Designing a minibinder against a bacterial multi-ubiquitin domain-containing protein

The binder covered a patch of beta strands on the target, a bacterial multi-ubiquitin domain-containing protein. Valines and a phenylalanine formed the hydrophobic middle of the patch, with acidic residues and an arginine-bearing tail around it. All structures and binding effects described here were calculated, and none was measured.

Target sequence: MNQVDSQSAAAQQVPPAAKPDKHVVTVTVDGQAKEVARGNHLVSEFKASVGVPADYELDQVVDGEFKPLADDATLHIKGGEVFVSHVRRGGSS

Starting binder, 82 residues: SSEERRRKRKHMRLLQEFALELREIEEKNEVNIRDLSVKLKGNDITIRFKLESPDDDIKKLRRAEDEIYEAFIRFVERFKSQ

The two are predicted to dock like this:
Amino acid sequence: MNQVDSQSAAAQQVPPAAKPDKHVVTVTVDGQAKEVARGNHLVSEFKASVGVPADYELDQVVDGEFKPLADDATLHIKGGEVFVSHVRRGGSS
Amino acid sequence: SSEERRRKRKHMRLLQEFALELREIEEKNEVNIRDLSVKLKGNDITIRFKLESPDDDIKKLRRAEDEIYEAFIRFVERFKSQ
């Protein structure tokens, strides 16, 4: 267990302008900006990373459509996407 | 193009506000709104959705449906008012 010095390795903080994050993009989830990795995500993992409870449905807003995303689907993030979530109580039983 | 970008941002904000109102309606009435679609075609704005109640309670479904259409009317008015 010798891989725990990530916080104590506080090298000098570089001003934000000198650290481009090319693999991190911004999306909007429930009206709040979230920074996420660019590229493919499993929807269930994406929900966890942006604070959407596992039992909520995540919808992507695209051209006036609210596209429900299945938890086992793959979501491709480019930056600028808009999502909303809402509680989903199970159907029968 | 700068005008088109501003219009798209306004439309997205209105859609987000509408979605958040629907989320409140779900919580208030203990229903689920599923397969929500709002489409813009010509001068028409259409909404499609399914409504479910875990209790199969028609009273909750009818109240939620009424509140959804009221919110949709406000959305349409804001969308068209520029």

The binder's first helix lay across the target's Val61, Phe66, Val82 and Val84. Binder Leu36 and Val38 made backbone hydrogen bonds to target Phe66 and Gly64, while the binder's first strand met target Arg88 and Arg89. Each mutant was made from the best binder so far, called the baseline, and compared with it.

Mutant 1. With serine in place of Met12 and phenylalanine in place of Leu15, both in the first helix, the binder scored below the baseline. No reliable bound arrangement was predicted. Met12 had rested on the target's Val61 and Val82, which a small polar serine would cover poorly. Leu15 had only grazed the target, and the two effects could not be separated.

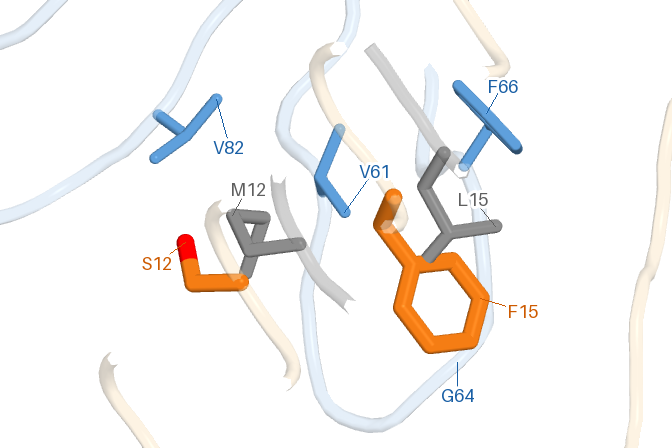
Phenylalanine in place of Leu15 and serine in place of Met12 near target Val61, Gly64, Phe66 and Val82, with old side chains gray, new ones orange and target residues blue. The close-ups each come from a single predicted structure, whose polar contacts are dashed; only those that persist from model to model count as bonds in the text.

Mutant 2. Aspartate in place of both Glu26 (first helix) and Asn32 (first strand) was disfavored by the calculation, which left the binder's position uncertain. Glu26 had hydrogen-bonded to target His86, and aspartate may have been too short to reach. Asn32 had lain against target Arg88 and Arg89, bonding to the latter's backbone, a role that added negative charge would not necessarily preserve.

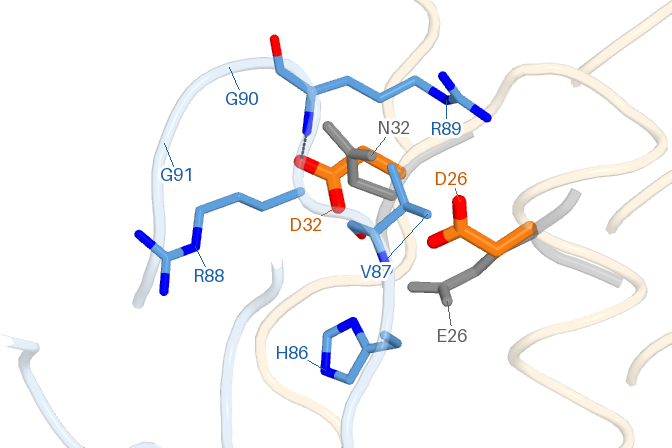
Aspartate in place of Glu26 and Asn32, beside target His86, Arg88 and Arg89.

Mutant 3. Tryptophan in place of Arg23 in the first helix, with glutamine in place of Pro54 in a loop, ranked lower. The complex could not be modelled with confidence. Tryptophan could not reproduce Arg23's salt bridge to target Asp30, and glutamine replaced the rigid ring that had leaned on target Arg89.

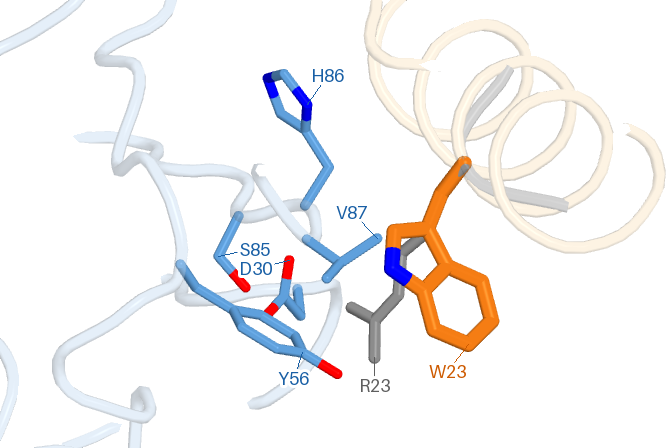
Tryptophan in place of Arg23, overlaid on the baseline pose near target Asp30, Ser85 and His86.

Mutant 4. The first helix received leucine in place of Ala19 and lysine in place of Glu26, and the result scored below the baseline, without a dependable placement. Ala19 had fitted against target Phe66 and Val84, perhaps leaving no room for leucine. Lysine reversed the charge beside target His86.

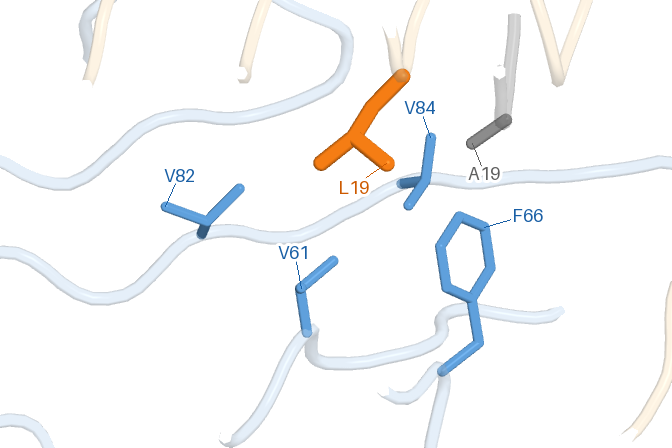
Leucine in place of Ala19, facing target Val61, Phe66, Val82 and Val84.

Mutant 5. Leucine in place of Ala19, now paired with valine in place of Ile33 in the first strand, ranked lower. Again no convincing complex emerged. Ile33 had made only marginal contact with target His86, so crowding by the shared leucine against target Phe66 and Val84 seemed the likelier cause.

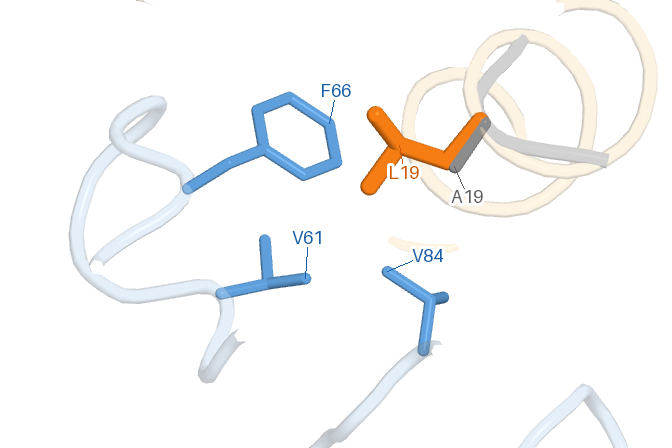
Leucine in place of Ala19, overlaid on the baseline pose near target Val61, Phe66 and Val84.

Mutant 6. Asparagine in place of Glu26 and serine in place of Asn32 were disfavored, and the binding geometry was unresolved. Both side chains remained polar but became shorter. As in mutant 2, the bonds to target His86 and Arg89 may have depended on reach, though neither position was tested alone.

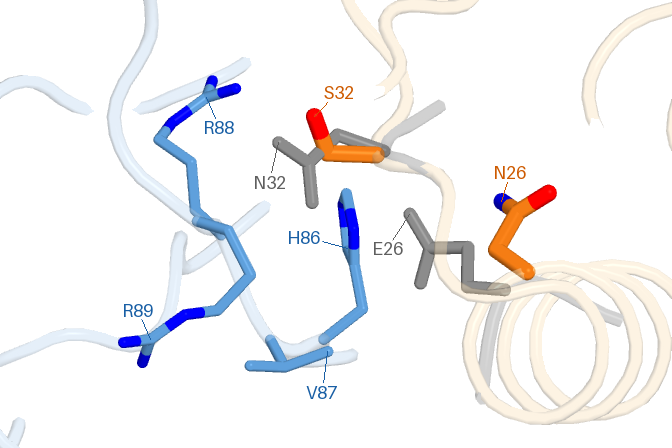
Asparagine in place of Glu26 and serine in place of Asn32, overlaid on the baseline pose near target His86, Arg88 and Arg89.

Mutant 7. A binder with methionine in place of Arg23 and isoleucine in place of Lys39, in the second strand, scored below the baseline. It could not be placed reliably. The original residues had formed salt bridges with target Asp30 and Glu65, respectively, and neither hydrophobic replacement could pair with an acid.

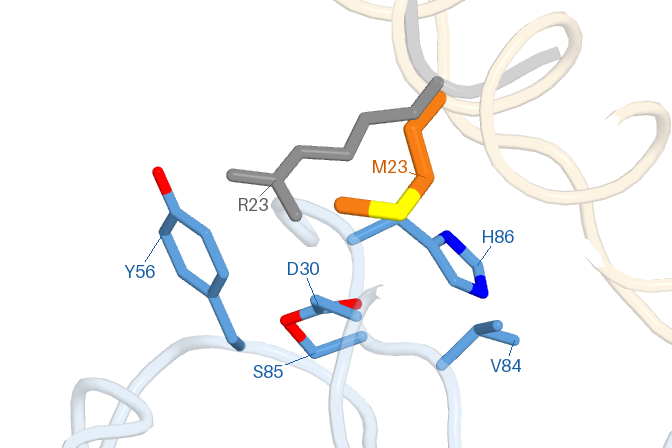
Methionine in place of Arg23, overlaid on the baseline pose near target Asp30, Val84 and His86.

Mutant 8. Leucine in place of Arg34 in the first strand, with alanine in place of Leu36 in the following loop, ranked higher and became the baseline. Arg34 had pressed against target Arg88, so its removal plausibly relieved charge repulsion; leucine made no persistent contact here. Ala36 still touched target Phe66 but lost the backbone hydrogen bond. Binder Phe18, Leu20 and Ser37 gained packing on target Phe66, Val84 and Glu65, respectively, while Lys39 lost its salt bridge.

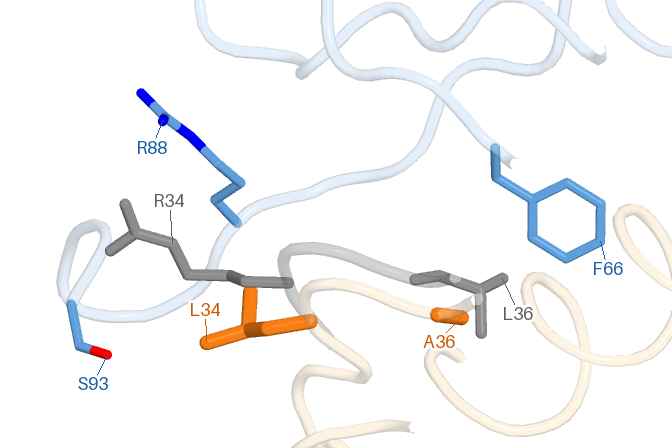
Leucine in place of Arg34 and alanine in place of Leu36, near target Phe66 and Arg88.

Mutant 9. The calculation was given leucine in place of Ser2 and isoleucine in place of Gln16, both in the first helix, and disfavored the pair. Position 2 had no lasting target contact either way. Isoleucine met target Val82 as glutamine had, but binder Leu20 lost touch with target Val84, suggesting that the branched side chain disturbed the helix's fit.

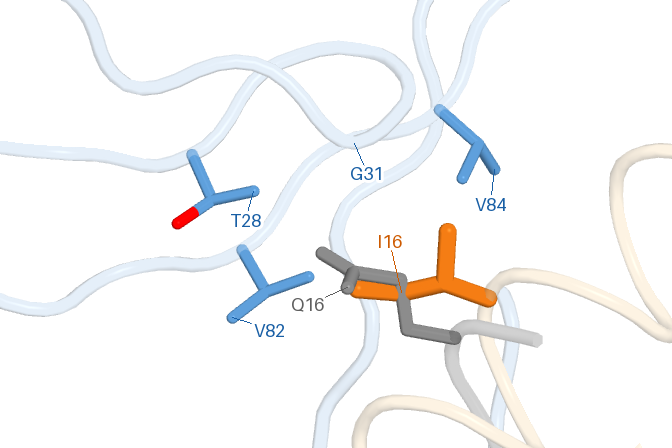
Isoleucine in place of Gln16, near target Thr28, Gly31, Val82 and Val84.

Mutant 10. Isoleucine in place of Gln16, combined with glycine in place of Glu30 in a binder loop, ranked lower. Ile16 kept the contact with target Val82, while glycine gave up a glancing one with target Arg89. Binder Leu20 again left target Val84, and Ser37 left target Glu65. New packing by binder Val38 on target Phe66 and Lys39 on target Glu65 apparently did not compensate.

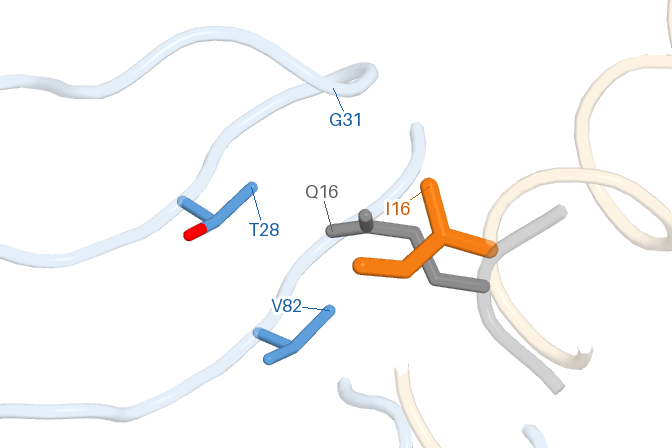
Isoleucine in place of Gln16, near target Thr28, Gly31 and Val82.

Mutant 11. Threonine in place of both Asp44 and Ile47, in the third strand, scored above the baseline and was carried forward. Neither position engaged the target before or after, so the contacts did not explain the gain. Threonine suits beta strands, and an effect on the binder's own fold was one possibility.

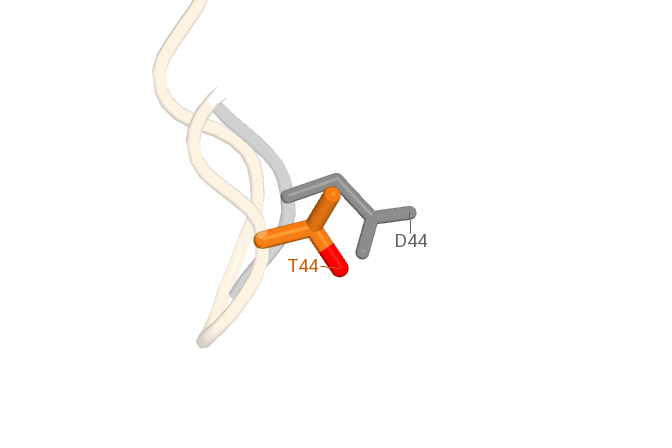
Threonine in place of Asp44, with no target residue near enough to draw.

Mutant 12. With arginine in place of Glu30 and valine in place of Ala36, both in loops, the binder ranked about level, and the baseline was kept. Position 30 only brushed target Arg89 with either charge. Val36 packed on target Phe66 and restored the backbone hydrogen bond, a gain perhaps offset by binder Phe18 and Ser37 losing their contacts with target Phe66 and Glu65.

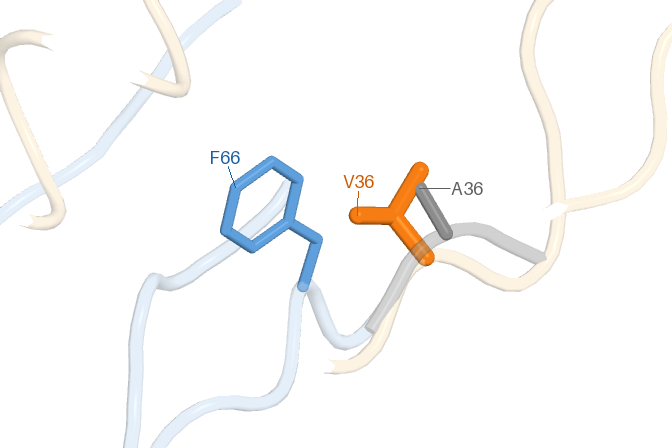
Valine in place of Ala36, beside target Phe66.

Mutant 13. Tyrosine in place of Leu15 and valine in place of Ile33 were favored by the calculation, and both entered the baseline. Leucine had by now packed on target Val61 and Gly64; tyrosine lay on target Asp63 and Gly64, where a ring with a polar tip could suit the exposed turn. Val33 retained a backbone hydrogen bond to target Arg88, while binder Arg23 lost a hydrogen bond to target Ser85 in this comparison. Neither mutation could be credited alone.

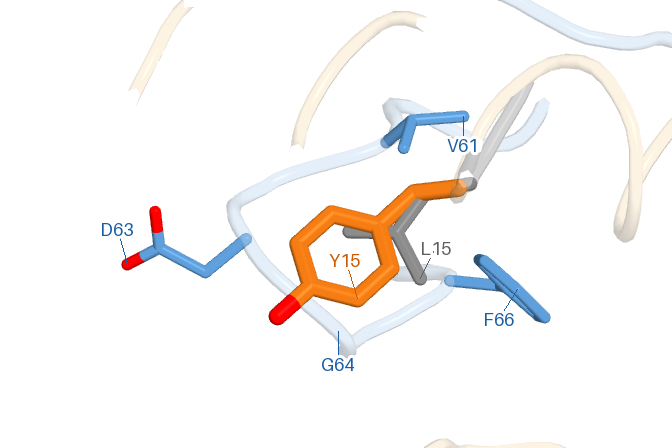
Tyrosine in place of Leu15, near target Val61, Asp63, Gly64 and Phe66.

Mutant 14. Leucine in place of Tyr15 and methionine in place of Leu22, both in the first helix, scored far below the baseline. Leu15 touched target Gly64 but not Asp63, and Met22 stayed on target Phe66. Binder Arg23 regained its bond to target Ser85 but stopped packing on target Asp30, and Phe18 left target Phe66. This was consistent with a useful tyrosine, although methionine may also have unsettled the packing.

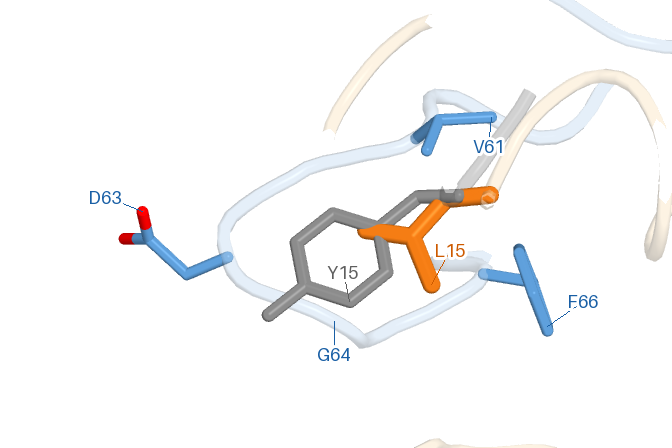
Leucine in place of Tyr15, near target Val61, Asp63, Gly64 and Phe66.

Mutant 15. Phenylalanine in place of His11 in the first helix, with glycine in place of Glu30, ranked much lower and yielded no trustworthy complex. His11 had made no stable target contact and Glu30 had scarcely reached target Arg89, so the contacts offered little explanation.

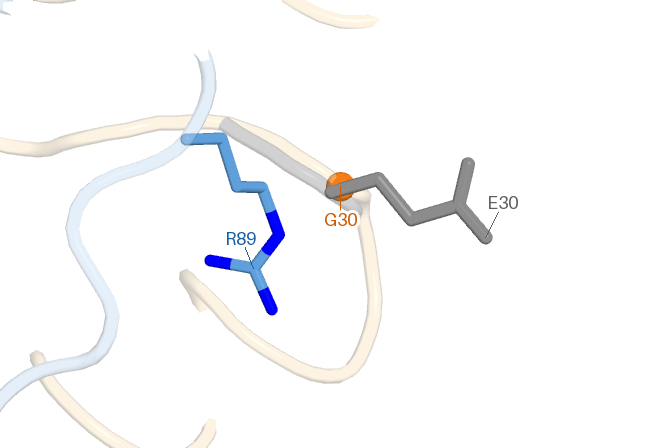
Glycine in place of Glu30, overlaid on the baseline pose near target Arg89.

Mutant 16. Isoleucine in place of Gln16, with alanine in place of Ser81 in the second helix, was strongly disfavored. Position 81 stayed out of contact, and Ile16 still met target Val82. Binder Lys39 gained packing on target Glu65, but Arg23 lost its packing on target Asp30 and Val84, as did Asn32 on target Arg88. Ile16 had now accompanied a drop with each partner, making it the probable cause.

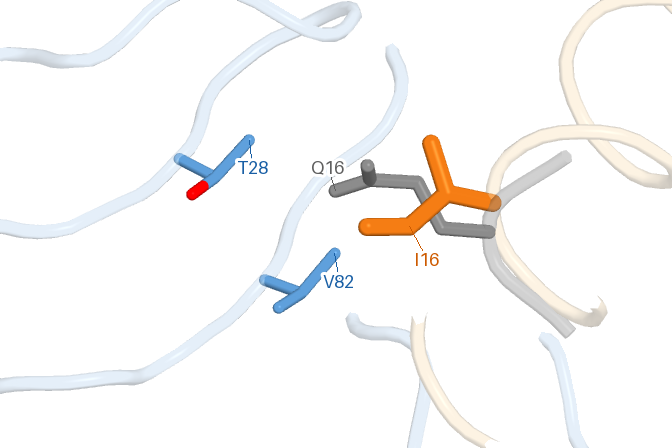
Isoleucine in place of Gln16, near target Thr28 and Val82.

Mutant 17. Phenylalanine in place of His11 and alanine in place of Ser81 scored far below the baseline, with no credible placement. Neither original residue had held the target. Gly30 and Ala81 had each allowed a modelled complex in other mutants, so suspicion fell on Phe11, for reasons the contacts did not reveal.

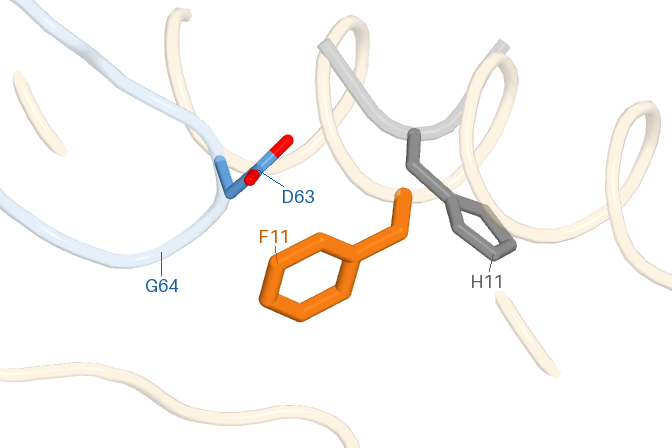
Phenylalanine in place of His11, overlaid on the baseline pose near target Asp63 and Gly64.

Mutant 13 was the best design overall, ranking far higher than the start with a confidently predicted interface. It carried the mutations to Tyr15, Val33, Leu34, Ala36, Thr44 and Thr47.

Final binder: SSEERRRKRKHMRLYQEFALELREIEEKNEVNVLDASVKLKGNTITTRFKLESPDDDIKKLRRAEDEIYEAFIRFVERFKSQ

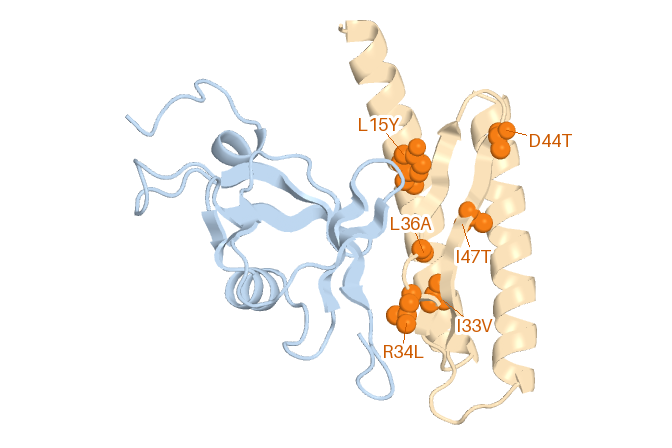
The final complex, with the target pale blue, the binder pale orange and the side chains that differ from the start as orange spheres.

The predictions favored a helix covering the target's Val61, Phe66, Val82 and Val84 with hydrophobic side chains at binder positions 12, 18, 20 and 22, a small alanine at 19 and glutamine at 16. At the rim they favored binder Tyr15 on target Asp63 and Gly64, Arg23 paired with target Asp30, and Glu26 reaching target His86 and Arg88. Along the target's tail they favored binder Asn32, the backbone bond from Val33, Pro54 against target Arg89, and an uncharged residue at 34, whose leucine packed on target Arg88 in the final model. Binder Val38 supplied a backbone bond to target Gly64, and alanine or valine appeared workable at 36.

The calculations argued against leucine at binder position 19, isoleucine at 16, phenylalanine at 11, shorter side chains at 26 and 32, loss of the charge at 23, and a positive charge facing target Arg88. Because mutations were made in pairs, each of these preferences remained an inference.